# Reading an antibody interface on ribosomal protein bS6

The binder covers a strand-rich face of small ribosomal subunit protein bS6 from Chloroflexota, where hydrophobic side chains lie among charged ones, with a loop alongside. It is an antibody Fv, made of heavy (HC) and light (LC) variable domains.

Target: MKNYELVFIVHPDLDENAFKDLVEKVKGWIVEAGGQVTKIDLWGKRRLAYLIRKQREGQYVLMHASMPSSACGVLERNLRFQEPVLRFLLTQQ

Starting design: VH: EVQLVESGGGLVQPGGSLRLSCAASGLTLSDYGMSWVRQAPGKGLEWVSVFIDASKKNNADSVKGRFTISRDNSKNTLYLQMNSLRAEDTAVYYCARTDLMGEMDVWGQGTTVTVSS VL: DIQMTQSPSSLSASVGDRVTITCRASQSIGYALNWYQQKPGKAPKLLIYAADDLLSGVPSRFSGSGSGTDFTLTISSLQPEDFAIYYCQEPRIMSLRFTFGPGTKVDIK

Backbone model:
């Protein structure tokens, strides 16, 4: 079990319910991997420094998670397949 | 064209204070994160401070308690208030736009601070 | 805190040489690794973000690779304008802390 930071940027036009469902889905992947989400910080819609998939804004979600290091690859693959996720970074604390 | 211009550097005695400014053109500072990064003569880059908004800001441990980062949105200007200056604070100070993934993609040309008796 | 190391600390190479610079993080940072170039007397310039993504306008001779703790910047065919110091940097956005590596100086013979 190690501590991780996950930052991901969500499409600005994703509606509130779908956004909440996506956040819960990401939490679920961490829990299924034997981890836990220890903090969530929703930074809201923010201007991007450069366009990502033609978007000039994105909704930022920051999570602290405790999970086994073996879970990182699966989490990153799952995030890569989520169309509303424009970009993400996963780093060990 | 996006441009950052630092100013306010100079010669100051140990224990003194300086305020650095970073004026932006071609971008609205309140839309982005901003950092101060310094480089002592002949040395590498050292991150000093970051400002996202009033509730999301931080300083490096080496300057914590002595430096204060702030932003004046009406002037589109970032500030670094430096108090209790020490010789080891001698450096070129850069401001840099820091996206919310931590990438520093636009830099100023720097302003020089020299702390010497 | 994460410690970042780079190797070599300096190198000399000829125009056209393949140059490889490494960066090591004391803990896994996934793909969250940026590379900067700094020419003498100039501000740093972002080259690569997320370990291997080139910033727009960066020549294709630059490439990044690696994940976890070990990262590499490669210049496939060194040019005279590539004389610079190269820094890696980890971004910890949620903790609002950033760490640069100590730098690698590249001199052209």
């Amino acid at each position: 079990m190690k501590n991780y930071e996950l930052v991901f940027i969500v499409h600005p036009d994703l509606d509130e319910n779908a956004f909440k469902d996506l956040v819960e889905k990401v939490k679920g992947w961490i829990v299924e991997a034997g981890g836990q989400v220890t903090k969530i910080d929703l930074w809201g819609k923010r201007r991007l420094a450069y366009l990502i998939r033609k978007q000039r804004e994105g909704q930022y979600v920051l999570m602290h998670a405790s999970m086994p290091s073996s879970a990182c690859g699966v989490l990153e693959r799952n995030l890569r397949f989520q169309e509303p996720v424009l970009r993400f970074l996963l780093t060990q604390q | 064209e996006v441009q950052l211009v630092e100013s306010g550097g100079g010669l100051v005695q140990p224990g003194g204070s300086l305020r650095l400014s970073c004026a932006a053109s071609g971008l609205t500072l309140s839309d982005y994160g901003m950092s101060w990064v310094r480089q002592a003569p002949g040395k590498g880059l050292e991150w000093v401070s970051v400002f996202i908004d009033a509730s999301k800001k931080n300083n490096a441990d080496s300057v914590k308690g002595r430096f204060t980062i702030s932003r004046d949105n009406s002037k589109n200007t970032l500030y670094l208030q430096m108090n209790s200056l020490r010789a080891e604070d001698t450096a070129v100070y850069y401001c840099a736009r820091t996206d919310l993934m931590g990438e520093m993609d636009v830099w100023g040309q720097g302003t020089t601070v020299t702390v010497s008796s | 805190d994460i410690q970042m190391t780079q190797s070599p600390s300096s190198l000399s190479a000829s125009v056209g040489d393949r140059v490889t610079i490494t960066c090591r993080a004391s803990q896994s940072i996934g793909y969250a690794l940026n590379w900067y170039q700094q020419k003498p007397g100039k501000a740093p310039k972002l080259l690569i973000y997320a370990a291997d993504d080139l910033l727009s306008g960066v020549p294709s001779r630059f490439s990044g690779s690696g994940s976890g703790t070990d990262f590499t910047l490669t210049i496939s065919s060194l040019q005279p304008e590539d004389f610079a110091i190269y820094y890696c940097q980890e971004p910890r956005i949620m903790s609002l802390r950033f760490t640069f590596g100590p730098g690698t100086k590249v001199d052209i013979k």

Nothing here is measured: both the structures and the changes in binding are computed predictions. Numbering runs sequentially along each chain, and residues without an HC or LC label belong to the target. Each round modifies the incumbent, the best design so far, and is judged against it.

## The central patch and its rim

Round 1. If HC Met101Phe, in CDR-H3, were built, would it bind better than the incumbent?

Result: Probably not; it is predicted to fall short. HC Met101 nestles among Val7, Ile9, Arg87, Phe88 and Leu89. The variant cannot be placed reliably, but a rigid ring may fit this largely hydrophobic patch less well than a flexible chain.

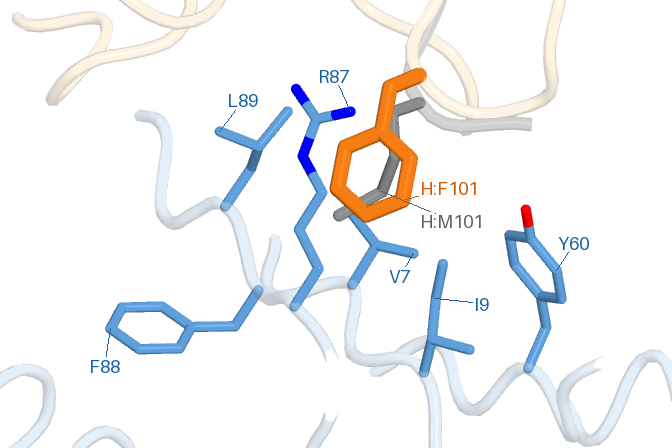
HC Met101Phe near Val7, Ile9 and Leu89, with the old side chain gray, the new one orange and target residues blue. The close-ups each come from a single predicted structure, whose polar contacts are dashed; the text follows the consensus of the predictions, so the two can differ.

Round 2. Does HC Asp53Thr + LC Ser28Asp favour binding or disfavour it?

Result: The prediction disfavours it, and the pose becomes uncertain. Threonine cannot keep the salt bridge from HC Asp53 to Arg46, while aspartate adds charge where LC Ser28 pairs its backbone with Gln92. Either could be responsible.

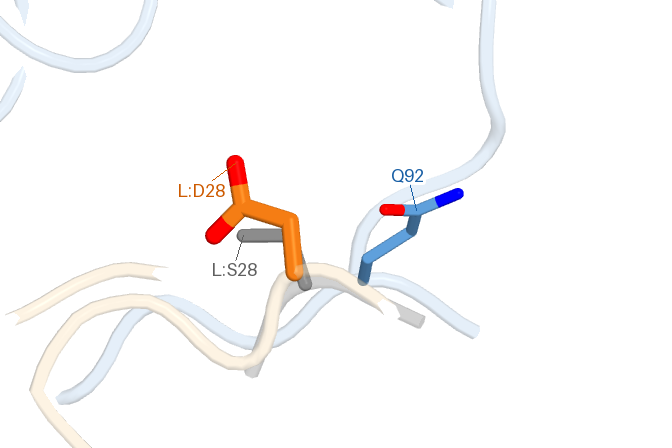
LC Ser28Asp beside Gln92.

Round 3. Should HC Tyr32His + HC Asp105Leu count as a gain-of-binding variant?

Result: No, it is expected to lose binding. HC Tyr32 rests against Arg47, and HC Asp105 only grazes Ala49. A smaller ring might cover the arginine less well, but with no dependable pose and two substitutions, the cause stays open.

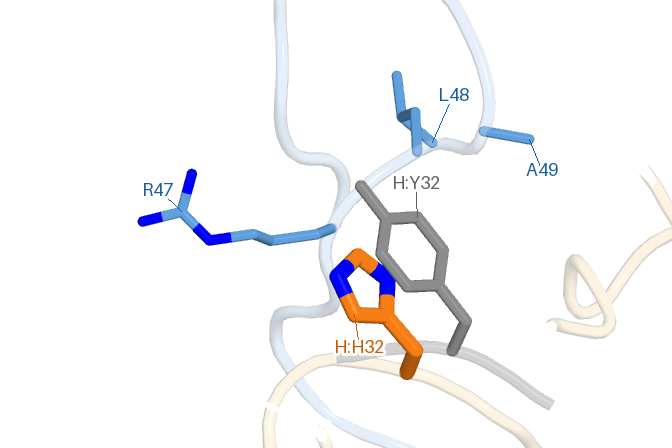
HC Tyr32His near Arg47, Leu48 and Ala49.

## CDR-L3 and CDR-H3 on the strands

Round 4. Would LC Met94Ala, in CDR-L3, outbind the incumbent?

Result: Most likely, yes, and it becomes the incumbent. Methionine reaches Glu5, Lys39, Leu62, Met63 and His64; alanine touches only Glu5 and Leu62, and loses the backbone hydrogen bond to Glu5 in this model. Meanwhile HC Asp99 settles against Ala49, LC Gln27 against Gln92 and LC Arg92 against Glu5. Removing bulk may let the surrounding loops sit closer.

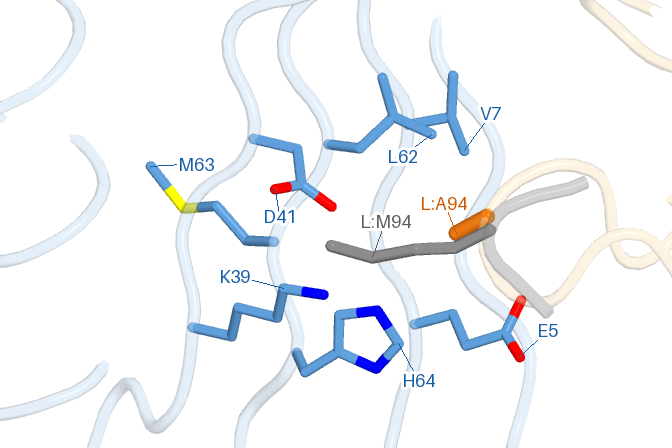
LC Met94Ala near Glu5, Lys39, Leu62 and His64.

Round 5. Does LC Ile93Val help binding or hinder it?

Result: Neither, the model suggests, so the incumbent stays. The shorter side chain lets go of Val7 but keeps Trp43, implying that the Val7 contact adds little from this position.

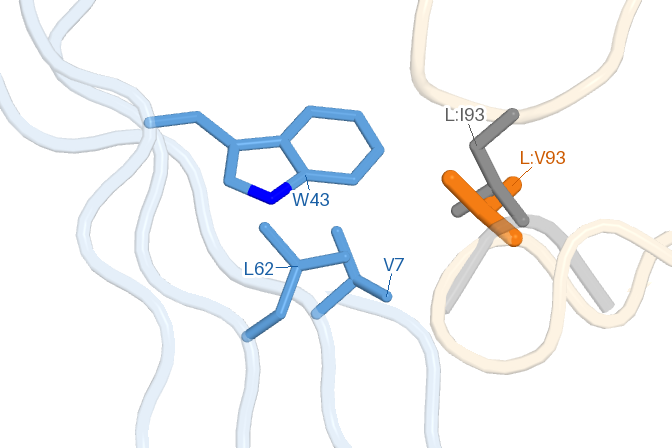
LC Ile93Val near Val7 and Trp43.

Round 6. Is HC Met101Arg a gain-of-binding variant?

Result: No, the predicted loss is large, and no trustworthy pose emerges. Arginine would bring positive charge into a hydrophobic patch beside Arg87. Taken with the phenylalanine variant, this suggests the site wants both flexibility and a nonpolar chain.

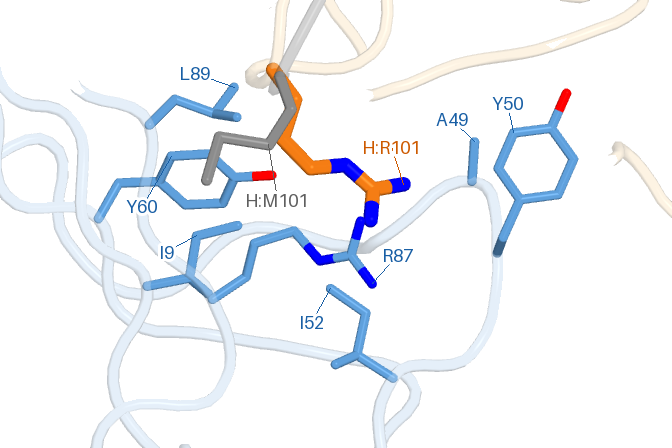
HC Met101Arg near Ile9, Tyr60, Arg87 and Leu89.

## The target loop and the edge of the sheet

Round 7. Would HC Asp99Glu, in CDR-H3, beat the incumbent at binding?

Result: Probably not; they are predicted to be even, and aspartate stays. Both acids touch Ala49 and hydrogen-bond to its backbone. Glutamate also reaches Tyr50 and hydrogen-bonds to Tyr60, yet these additions bring no evident benefit.

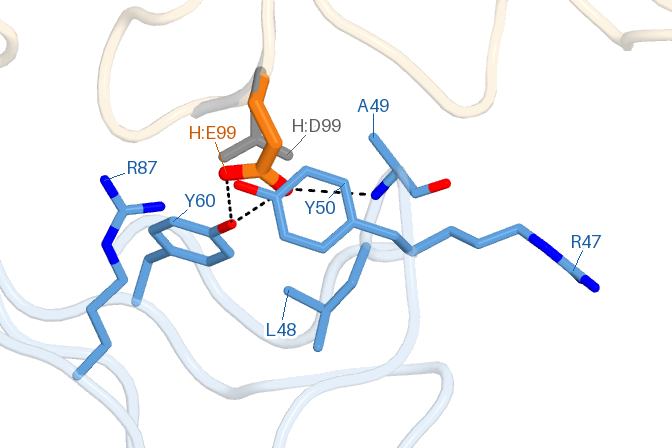
HC Asp99Glu near Ala49, Tyr50 and Tyr60.

Round 8. Does HC Asp105Asn + LC Ser28Trp favour binding or disfavour it?

Result: It strongly favours predicted binding, and the pair enters the incumbent. LC Trp28 keeps the backbone pairing with Gln92 and spreads its ring over Tyr4, Cys72, Glu76, Leu90 and Thr91, where strands meet a helix. LC Ile93 gains a backbone hydrogen bond to Glu5, although HC Asp99 and LC Gln27 lose packing. HC Asn105, like aspartate, merely brushes Ala49. The newly covered surface makes tryptophan the likelier cause, but neither substitution is tested alone.

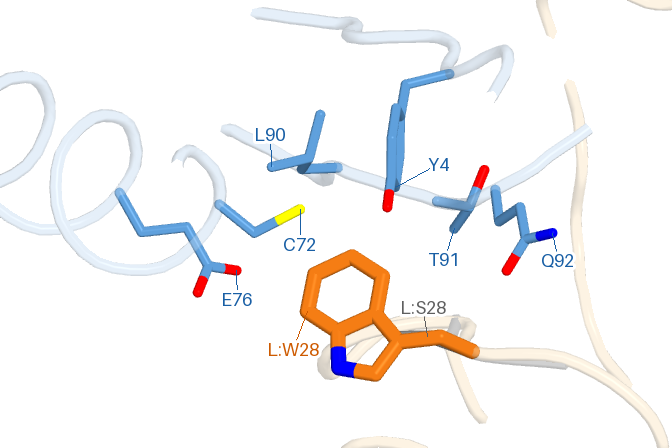
LC Ser28Trp near Tyr4, Cys72, Glu76, Leu90 and Thr91.

Round 9. On this incumbent, should HC Asp99Glu be considered a gain of binding?

Result: No, it loses binding in the model and is dropped. Aspartate now scarcely meets Ala49 and Tyr50, whereas glutamate packs against both and hydrogen-bonds to the Ala49 backbone. However, LC Gln27 loses its hydrogen bond to the Gln92 backbone. Local contacts do not explain the decline, and a previously neutral substitution need not stay neutral.

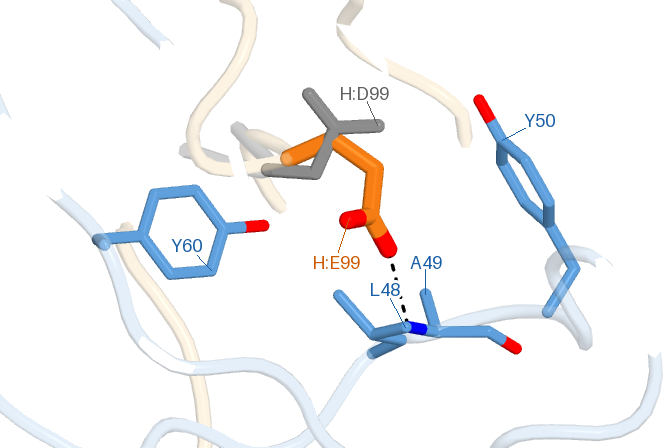
HC Asp99Glu near Leu48, Ala49 and Tyr50.

## The light-chain loops and the basic rim

Round 10. If LC Ile29Phe + LC Ala94Met were built, would it outbind the incumbent?

Result: Probably not; it is predicted to fall far short. LC Phe29 touches Thr91 just as isoleucine does, and LC Met94 extends to Met63 and His64. LC Trp28 trades Glu76 for packing on Gln92, while Glu5 loses both LC Arg92 and its hydrogen bond with the LC Ile93 backbone. Crowding is plausible, though this pair cannot assign the blame.

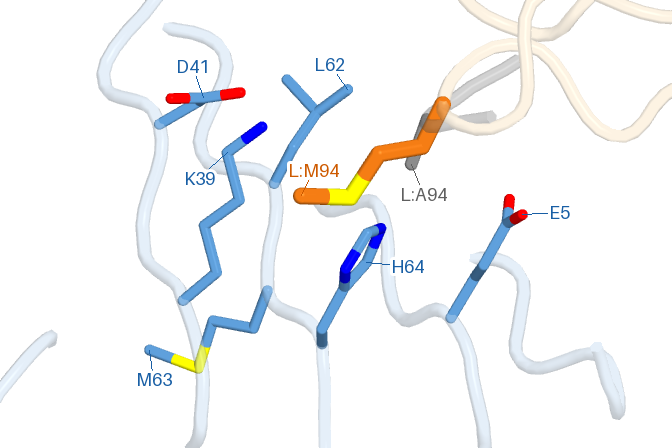
LC Ala94Met near Glu5, Leu62, Met63 and His64.

Round 11. Does HC Asp31Glu, in CDR-H1, strengthen binding or weaken it?

Result: Neither, by prediction, and the incumbent stands. Both acids lie against Arg47 and form a salt bridge with it. The flexible arginine apparently accommodates either length.

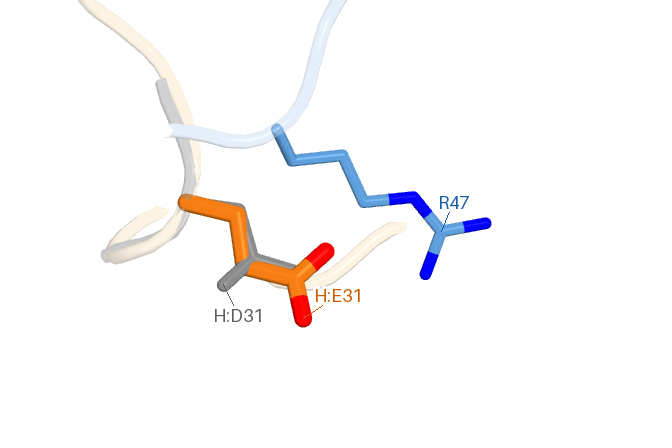
HC Asp31Glu beside Arg47.

Round 12. Does LC Ile93Val count as a gain of binding on the present incumbent?

Result: No, it is computed to be neutral, so isoleucine remains. Valine again gives up Val7 and keeps Trp43. The backbone hydrogen bond to Glu5 survives, and LC Ala94 picks up His64.

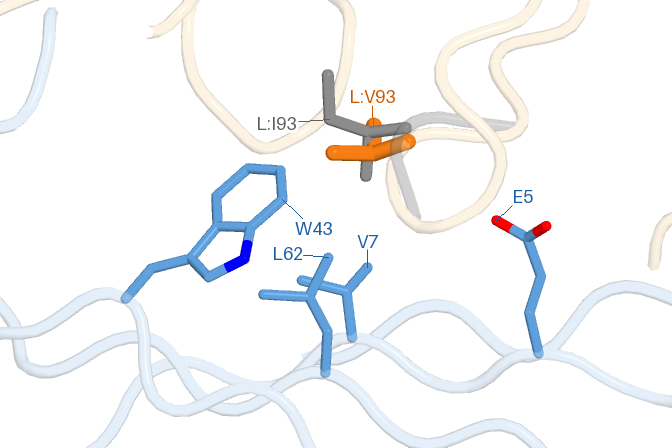
LC Ile93Val near Glu5, Val7 and Trp43.

Round 13. Would LC Ala94Met alone bind better than the incumbent?

Result: Probably not; it is expected to fall short. Methionine regains Lys39, Met63 and His64, but LC Arg92 and the LC Ile93 backbone again disengage from Glu5. This supports the inference from round 4 that bulk here unsettles neighbouring contacts. The larger loss in round 10 hints that LC Phe29 adds to the cost in that combination.

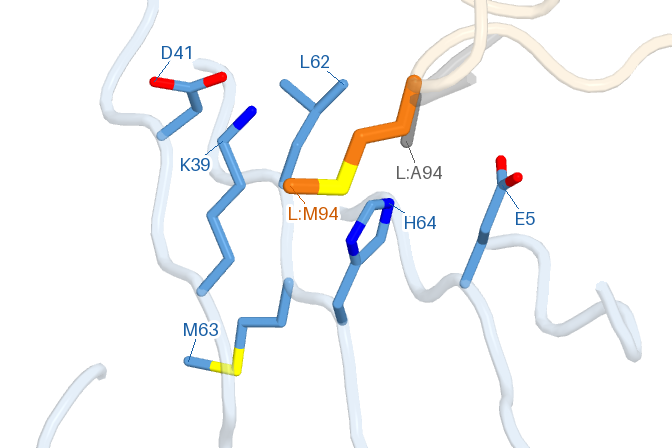
LC Ala94Met near Glu5, Lys39, Met63 and His64.

## Around Trp43, Tyr50 and the target's tail

Round 14. Does HC Leu100Phe + LC Tyr49Ala favour binding or disfavour it?

Result: Neither, it seems from the model, and the incumbent is kept. HC Phe100 meets the same Trp43, Arg46 and Tyr60 as leucine. Trimming the framework residue LC Tyr49 nearly removes its contact with Tyr50 and Arg87, while HC Glu103 gains packing on Tyr50 and HC Asp99 on Ala49. The substitutions may offset each other, or both may matter little.

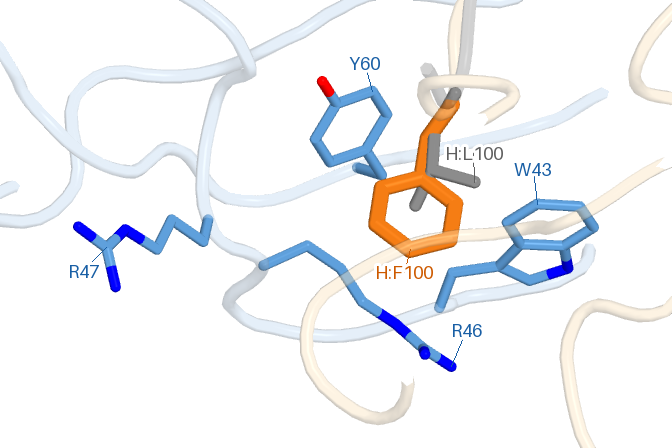
HC Leu100Phe near Trp43, Arg46 and Tyr60.

Round 15. Should HC Leu100Tyr + LC Ile29Phe be considered a gain-of-binding variant?

Result: Yes, it gains predicted binding and becomes the incumbent. HC Tyr100 keeps Trp43, Arg46 and Tyr60, partners that suit an aromatic ring, and LC Phe29 keeps Thr91. HC Asp99 gains Ala49 and LC Arg92 gains Gln93, while LC Trp28 loses Glu76. Neither substitution can take sole credit, but LC Phe29 is evidently acceptable in this setting.

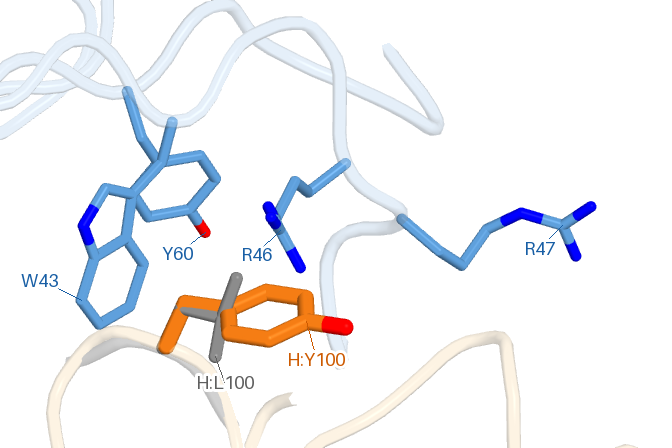
HC Leu100Tyr near Trp43, Arg46 and Tyr60.

Round 16. Would LC Tyr49Thr + LC Arg92Leu beat the incumbent at binding?

Result: Probably not; a large drop is predicted, and the incumbent stays. LC Thr49 hardly reaches Tyr50 and Arg87, and HC Met101 loses contact with Tyr60. LC Leu92 still touches Glu5 and Gln93 but offers the acidic Glu5 no opposite charge. Since round 14 tolerates a small residue at LC 49, the lost arginine is the stronger suspect, though it is not isolated.

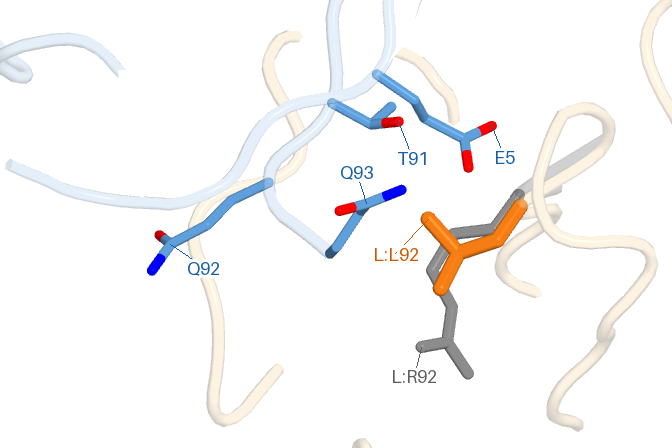
LC Arg92Leu near Glu5, Gln92 and Gln93.

## What bS6 wants from a binder

The best design comes from round 15 and carries HC Leu100Tyr + HC Asp105Asn + LC Ser28Trp + LC Ile29Phe + LC Met94Ala. Its interface is modelled with confidence, and its predicted binding is far better than that of the starting design.

Final design: VH: EVQLVESGGGLVQPGGSLRLSCAASGLTLSDYGMSWVRQAPGKGLEWVSVFIDASKKNNADSVKGRFTISRDNSKNTLYLQMNSLRAEDTAVYYCARTDYMGEMNVWGQGTTVTVSS VL: DIQMTQSPSSLSASVGDRVTITCRASQWFGYALNWYQQKPGKAPKLLIYAADDLLSGVPSRFSGSGSGTDFTLTISSLQPEDFAIYYCQEPRIASLRFTFGPGTKVDIK

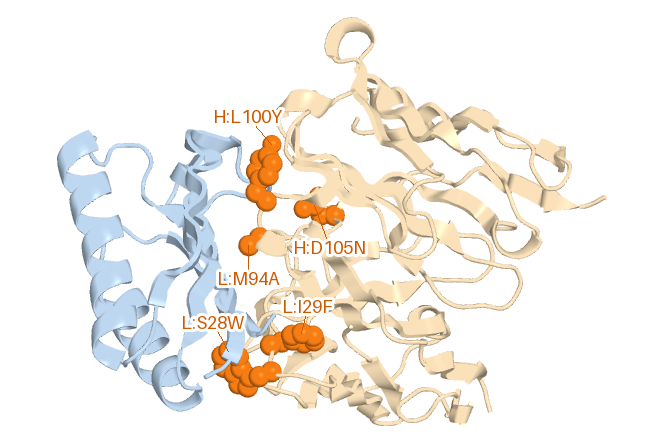
The whole final complex, with the target pale blue, the binder pale orange and side chains that differ from the start as orange spheres.

The predictions favour a flexible, nonpolar methionine at HC 101 over Val7, Ile9 and Leu89, and a small residue at LC 94, where CDR-L3 hydrogen-bonds to Glu5. They also favour tryptophan at LC 28 against Tyr4 and Leu90, with its backbone paired to Gln92, and tyrosine at HC 100 against Trp43, although each arrives with a partner substitution.

Around this core, the favoured design matches charges: HC Asp31 with Arg47, HC Asp53 with Arg46, HC Glu103 with Arg87, and LC Arg92 near Glu5. Either acid serves at HC 31, and isoleucine or valine at LC 93.

The predictions argue against phenylalanine or arginine at HC 101, methionine at LC 94 and lengthening HC Asp99. Paired substitutions also counsel caution in replacing HC Tyr32, HC Asp53 or LC Arg92. On this surface, a side chain that reaches more of the target is not reliably favoured, especially when its neighbours lose their own contacts.